Q: What surface of the target does this binder cover?

A: It covers a mostly helical, arginine-rich patch and its neighbouring loops on a Fur family transcriptional regulator from Bacteroidota. Every structure and binding outcome here comes from computation, not from measurement.

Q: The target's sequence is: MSIEKKQTKEGIINEDFANLLRKNQLKVTQPRLRVLEIISEKTAALSQPDLEKIVGKDIDRVTLYRILGSFEEKGILHKIFDLNGTATYAICSTKCTADHHHDQHIHFICSVCNSVFCLDDVTVPKINLPKNFTLHSIAINAVGLCNDCNSSE

The starting design, a 91-residue minibinder, is: PSALERRLLRELERALRRGATREQALMLMDRLLRQVFRQLARQFGVPIIDENDDDFFLELAGNPQARRGRRQYEALQRRLFRIFDRFLNQQ

This is the structural model for those sequences.
């Protein structure tokens, strides 16, 4: 069983994302692999308009909308809103389920460039809940200056 | 354009005139294009394998028996995006 190893596009990269899609009961398709590749290469979360500029006419806007929606539903991506209310998407660094996004991380929003970052290496504080409350996820939104905007000051 | 196609174009334009967001318009366009795909699949005898999978549009594109249906689908898609762009990509 080595068909994936004979792909013309570097099968190792495609195989990791292909396995991610299969684990989530999604068919392995080039548009889905392409979206995962693009998002994984960026440090900031990407909006659909950002992705549209990158993919051009290789993936139409409705297909892109469907891919992002299915990836969020499956927990492959999580959706984070920037300061203008625009949805941006990032790969979940922790395992998320379709019903519960178990992301415990800080979303950092730059007040100058409006970029959204998932700070996966930053630990979210433990929260003590009242009795009969069940914690499913925590998201902390922090606003400040990102690395690039700090360098420009 | 067919009666279905005219209805779908009007439905998108109406939503945009009422202030639909970019995301709401894309969601509506997804729903509208699925309706057209189902009609074309039946009309040209293309089996619908998985309507819930984003790949069903690619299956229409890959079926030589459905080339005329694919052209009709792509033409409607272009008309829908012209309306979309008029409202949401204007400066």
């Amino acid at each position: 069983m080595s068909i994936e190893k004979k792909q013309t596009k570097e099968g190792i990269i495609n195989e990791d994302f292909a396995n991610l899609l299969r684990k989530n009961q999604l068919k392995v398709t080039q548009p889905r692999l392409r979206v995962l590749e693009i998002i994984s290469e960026k440090t900031a979360a990407l909006s659909q308009p950002d992705l549209e500029k990158i993919v051009g006419k290789d993936i139409d806007r409705v297909t892109l909308y469907r891919i992002l929606g299915s990836f969020e539903e499956k927990g492959i991506l999580h959706k984070i809103f920037d300061l203008n209310g625009t949805a941006t998407y990032a790969i979940c660094s922790t395992k998320c389920t379709a019903d519960h996004h178990h992301d415990q991380h800080i979303h950092f929003i730059c007040s100058v460039c409006n970029s959204v970052f998932c700070l996966d290496d930053v630990t979210v504080p433990k929260i003590n809940l009242p009795k009969n409350f069940t914690l499913h996820s925590i998201a902390i939104n922090a606003v400040g200056l990102c690395n690039d905007c700090n360098s420009s000051e | 354009p067919s009666a279905l196609e005219r209805r779908l174009l009007r439905e998108l334009e109406r939503a945009l005139r009422r202030g639909a967001t970019r995301e709401q318009a894309l969601m509506l366009m997804d729903r509208l294009l699925r309706q057209v795909f189902r009609q074309l699949a039946r009309q040209f005898g293309v089996p619908i394998i998985d309507e819930n999978d984003d790949d069903f549009f690619l299956e229409l594109a890959g079926n030589p028996q459905a080339r005329r249906g694919r052209r009709q689908y792509e033409a409607l898609q272009r008309r829908l995006f012209r309306i979309f762009d008029r409202f949401l990509n204007q400066q």

Each candidate makes a swap in the parent, meaning the best design so far. What happens with R34W?

A: Binder Arg34, in helix 2, sits near the like charge of target Arg66. The swap is predicted to be tolerated, and the parent stays. Tryptophan finds no lasting partner, while the binder's loop shifts its contacts: the Asn52 backbone hydrogen-bonds to target Arg32, Phe56 meets target Arg66, and Asp55 leaves target Thr29. Any repulsion from Arg34 seems to cost little.

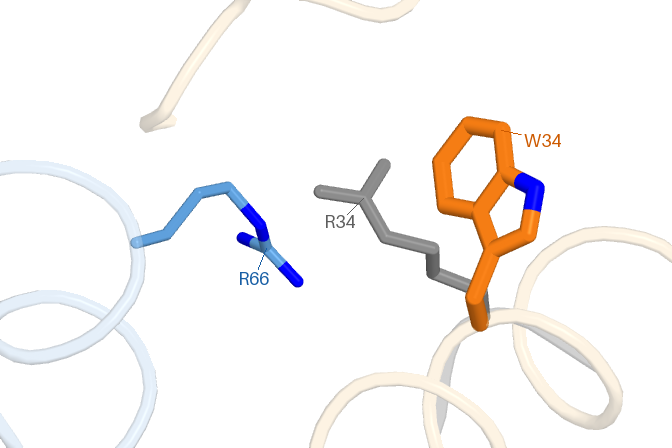
R34W is shown beside target Arg66, with the old side chain gray, the new one orange and the target residue blue. Throughout, dashed lines are the polar contacts of just the one model drawn; the description keeps to bonds found in a majority of the models.

Q: What about F84P?

A: Binder Phe84, in helix 3, rests against target Arg61. Predicted binding is weaker, and the candidate cannot be placed reliably on the target. Proline lacks the backbone hydrogen that a helix needs, so it probably distorts helix 3.

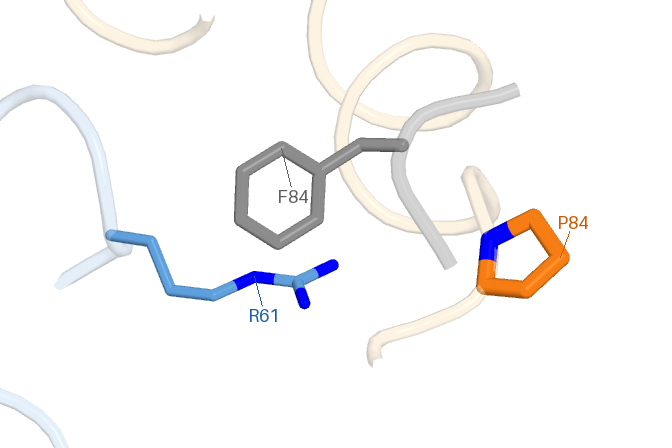
F84P is laid onto the parent's pose, next to target Arg61.

Q: And D85G, one position along?

A: Binder Asp85 forms a salt bridge with target Arg61. Computed binding goes down. Glycine makes no stable contact, and elsewhere binder Phe81 reaches target Asp60 while binder Asp55 loses target Thr29. The missing charge pair is the likely cause, and glycine may also loosen the helix.

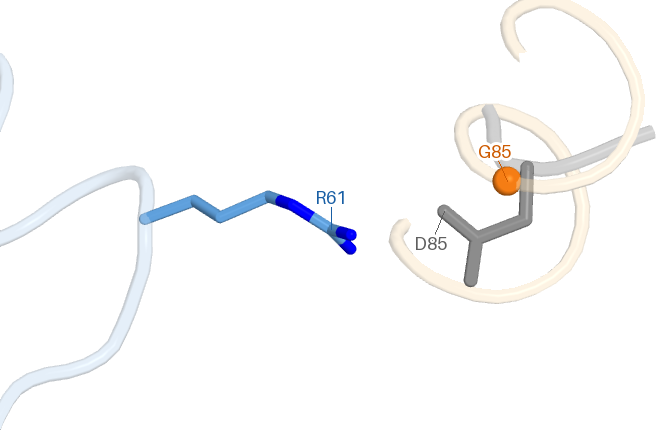
D85G is shown with target Arg61.

Q: How does D85E fare?

A: It replaces the same aspartate that pairs with target Arg61, and it is predicted to be damaging. Glutamate keeps the salt bridge and also lies against the arginine, so the contacts do not explain the loss. Perhaps the longer, more flexible side chain costs more to hold in place.

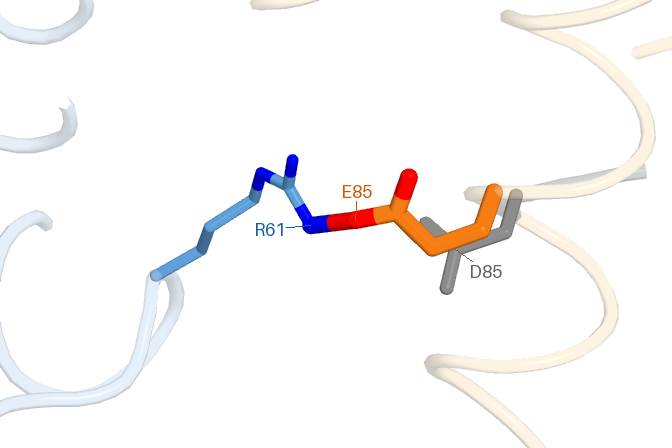
D85E is shown with target Arg61, the old binder laid onto the new pose.

Q: What does D30R do?

A: Binder Asp30, in helix 2, lies against target Tyr65 and Arg66 and makes a salt bridge with the latter. The modelled interface deteriorates sharply, and no trustworthy arrangement of the complex emerges. A long, positive side chain facing Arg66 probably turns attraction into repulsion and crowds the site.

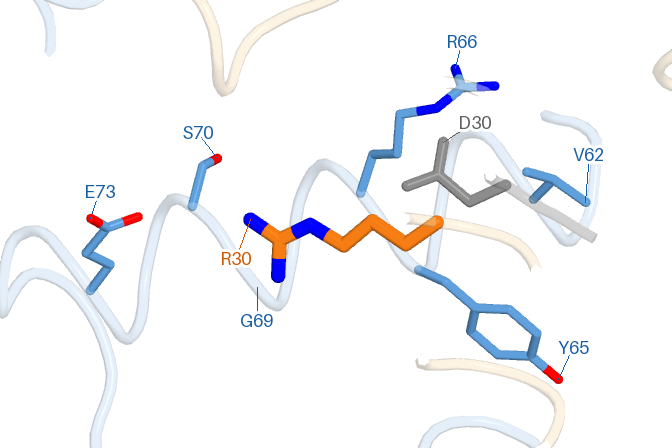
D30R is shown among target residues including Val62, Tyr65 and Arg66.

Q: Back in helix 3, what about D85H?

A: The parent still has Asp85 bridged to target Arg61. With histidine, predicted binding is reduced. A hydrogen bond to Arg61 replaces the bridge. Binder Asp54, Leu58 and Phe81 gain contacts with target Arg32, Thr29 and Asp60 respectively, and binder Met27 loses target Tyr65. Taken together, glycine, glutamate and histidine suggest that both the charge and the short reach of aspartate matter.

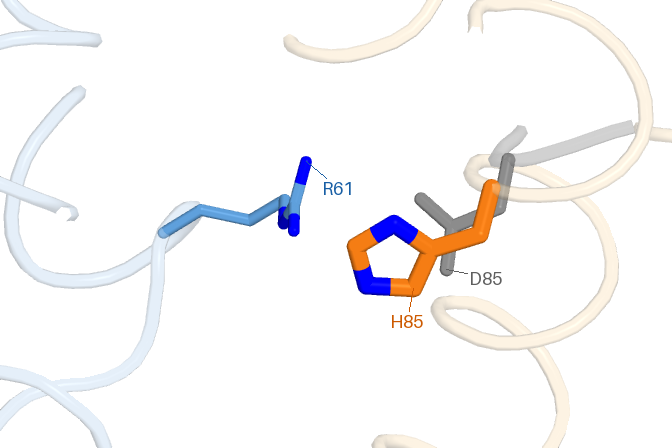
D85H appears alongside target Arg61.

Q: How does E23W compare?

A: Binder Glu23, in helix 2, forms a salt bridge with target Lys79. Predicted binding is weaker after the swap. Tryptophan leans on target Tyr65, and binder Asp54 gains a salt bridge to target Arg32 and contact with target Ile67. These apparently do not make up for trading a charge pair for a bulky ring.

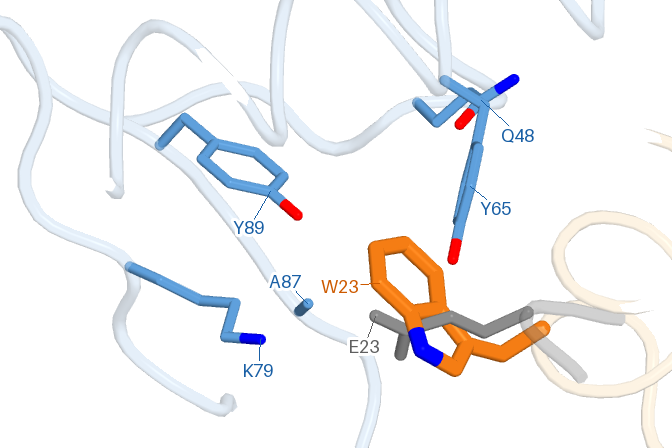
E23W is shown with target Gln48, Tyr65, Lys79, Ala87 and Tyr89.

Q: And Q77Y?

A: Binder Gln77, in helix 3, hydrogen-bonds to target Asp60. This swap is predicted to be damaging. Tyrosine lies against target Asp60 and Val62 and hydrogen-bonds to the backbone of target Arg61, but binder Met29 loses its contact with Val62. The ring may displace useful packing while giving up the bond to Asp60.

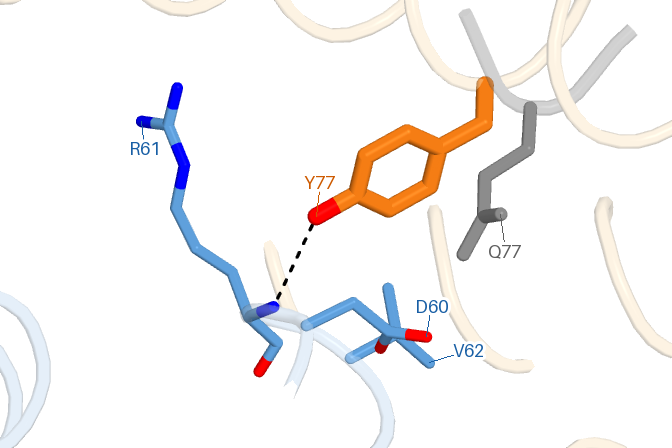
Q77Y is shown with target Asp60, Arg61 and Val62.

Q: What happens with M27I?

A: Binder Met27, in helix 2, touches target Tyr65. Computed binding goes down. Isoleucine touches the same residue, so the contacts offer no explanation, though its branching near the backbone may suit a helix less well.

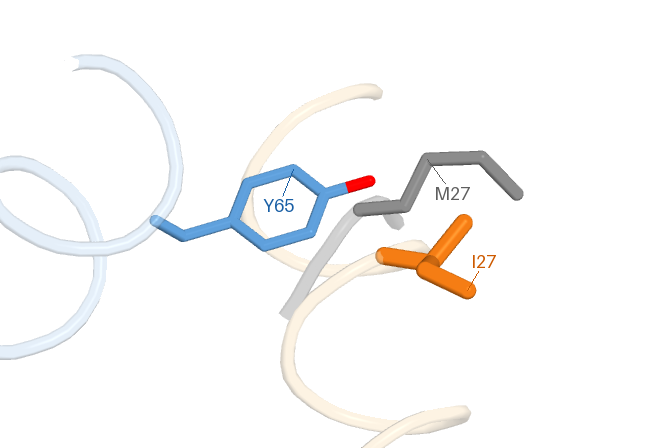
M27I appears next to target Tyr65.

Q: What about D55Y?

A: Binder Asp55, in the loop, rests on target Thr29. Predicted binding is stronger, and this candidate becomes the parent. Tyrosine lies against target Lys27 instead. An aromatic ring can cover the hydrocarbon stem of a lysine, which may account for the gain in this setting.

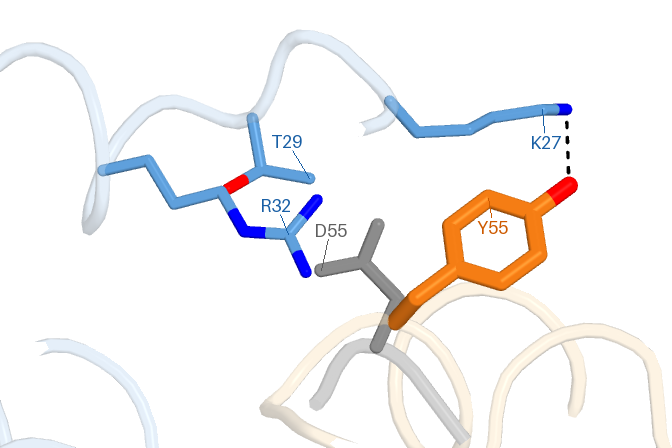
D55Y is shown with target Lys27, Thr29 and Arg32.

Q: What does L76F do?

A: Binder Leu76, in helix 3, has no consistent contact with the target. The modelled interface improves, so L76F joins D55Y in the parent. Phenylalanine has no regular partner either. However, binder Met29 now meets target Arg61, binder Phe81 meets target Asp60, and binder Gln77 loses its hydrogen bond to Asp60. The effect is probably indirect, perhaps through how the binder's helices sit together.

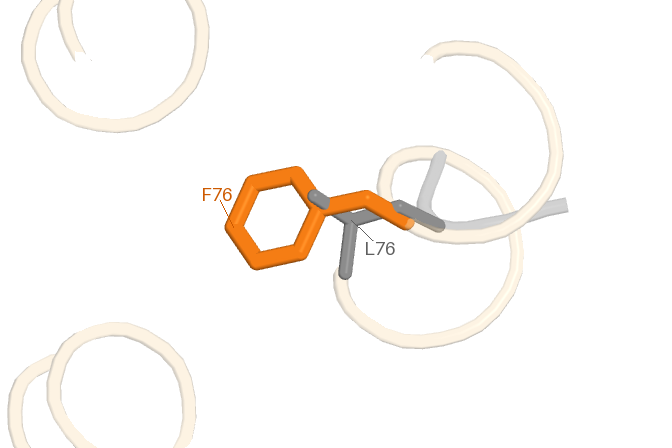
L76F is shown with no target residue near enough to draw.

Q: How does F81N fare?

A: Binder Phe81, in helix 3, lies across target Asp60, Arg61 and Val62. Computed binding goes up, and the swap is carried forward. Asparagine hydrogen-bonds to both Asp60 and Arg61, while binder Gln77 settles against Asp60 and regains its hydrogen bond. An amide can both donate and accept hydrogen bonds, which likely suits these charged neighbours better than a nonpolar ring does.

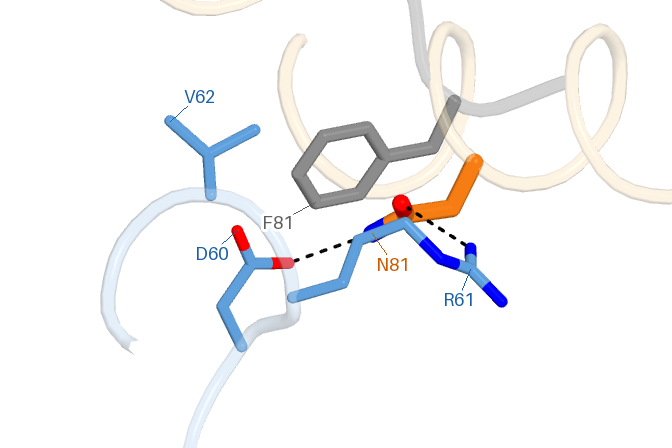
F81N is shown with target Asp60, Arg61 and Val62.

Q: And F84M?

A: Binder Phe84 still rests on target Arg61. Predicted binding is essentially unchanged, so the parent keeps phenylalanine. Methionine covers the same arginine, binder Glu23 recovers a salt bridge to target Lys79, and binder Leu26 reaches target Gln48. Set beside proline, this suggests that the position needs a helix-friendly, nonpolar residue, though not necessarily a ring.

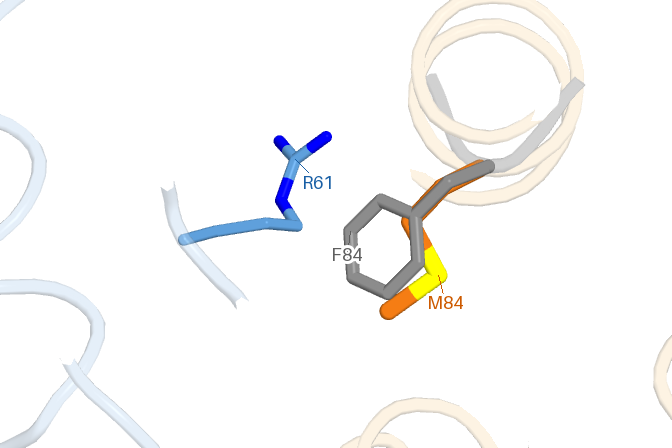
F84M appears beside target Arg61.

Q: What happens with D53P?

A: In this parent, Asp53 of the binder's loop forms a salt bridge with target Arg32. Proline is predicted to be tolerated, but is not carried forward. It sits against target Arg66. Binder Asp50 pairs with target Lys27, and binder Asp54 hydrogen-bonds to target Thr63 and pairs with Arg66. The loop's other acidic residues seem to compensate.

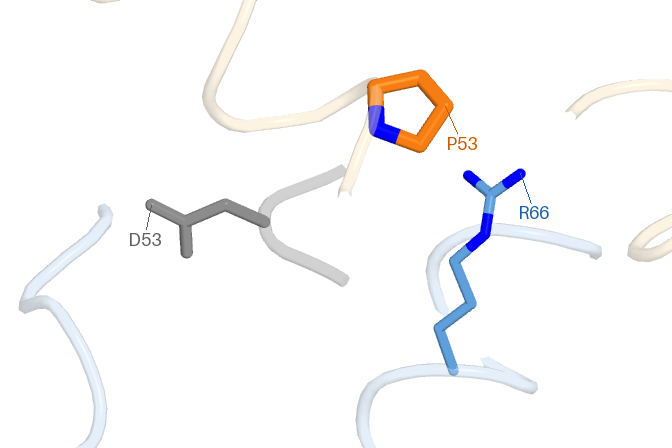
D53P is shown with target Arg66, the old binder overlaid on the new pose.

Q: What about Y55D, which restores the starting residue?

A: In the current parent, binder Tyr55 no longer holds a steady contact with the target. Computed binding stays about level, and the parent keeps tyrosine. Aspartate only grazes target Pro31. The earlier advantage of tyrosine apparently depends on its surroundings, and may fade once helix 3 carries its swaps.

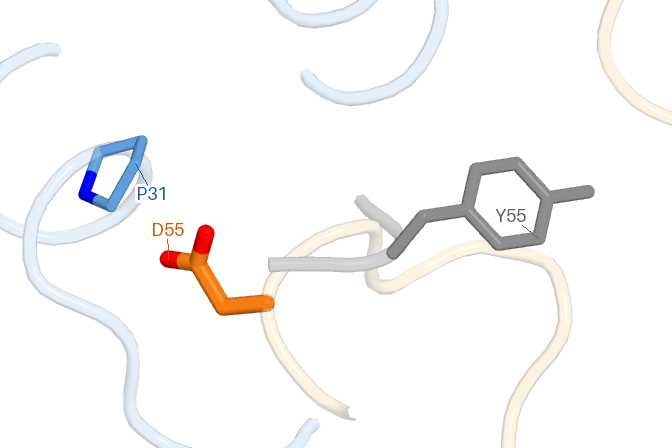
Y55D is shown with target Pro31, the old binder placed onto the new pose.

Q: How does L26T compare?

A: Binder Leu26, in helix 2, touches target Arg61 and Tyr65. Predicted binding is about the same, leaving the parent as it is. The smaller threonine keeps only the contact with Tyr65, which suggests that the contact with Arg61 is dispensable at this position.

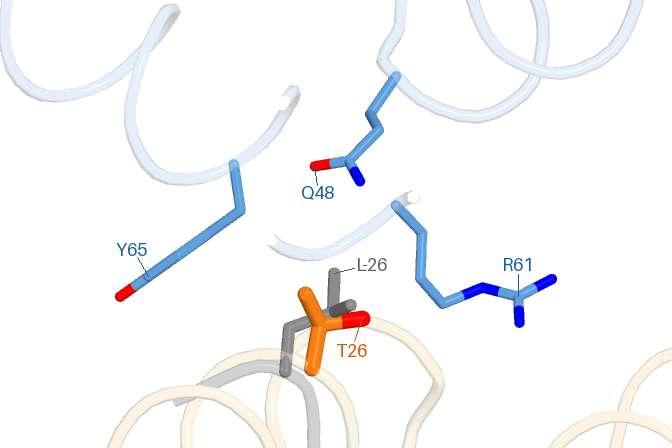
L26T is shown with target Gln48, Arg61 and Tyr65.

Q: Which design is best overall?

A: It is D55Y/L76F/F81N. Its predicted binding is far stronger than that of the starting design, and its interface is modelled with confidence.

Its sequence is: PSALERRLLRELERALRRGATREQALMLMDRLLRQVFRQLARQFGVPIIDENDDYFFLELAGNPQARRGRRQYEAFQRRLNRIFDRFLNQQ

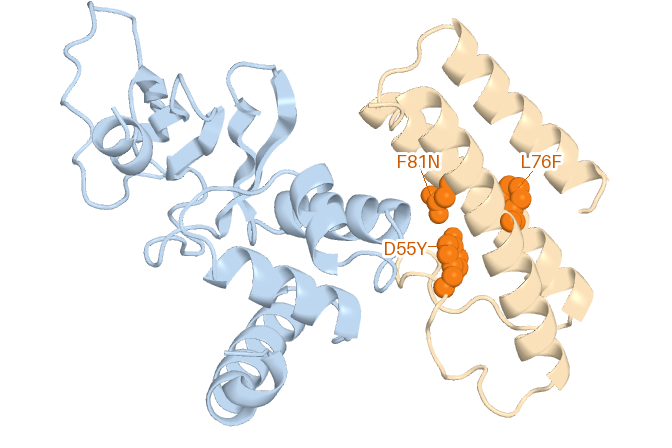
The whole final complex is shown with the target pale blue, the binder pale orange and the side chains that differ from the start as orange spheres.

Q: So what does this target want from a binder?

A: The predictions favor short acidic side chains facing its arginines, with binder Asp30 at target Arg66 and binder Asp85 at target Arg61. They favor amides over rings at binder positions 77 and 81, where both hydrogen-bond to target Asp60 and Asn81 also reaches Arg61. Nonpolar packing surrounds these polar contacts: binder Met29 and Leu33 lie on target Val62, binder Leu26 on target Tyr65, and phenylalanine or methionine at binder position 84 on Arg61. Binder Arg22 also pairs with target Glu52, although no swap tests it, Met29 or Leu33.

Away from direct contact, the predictions prefer phenylalanine to leucine at binder position 76. Binder positions 26, 34, 53 and 55 accept the alternatives tried. The changes to avoid are, above all, arginine at binder position 30, and then proline within helix 3, replacing Asp85 even with glutamate, bulky rings at 23 or 77, and isoleucine at 27.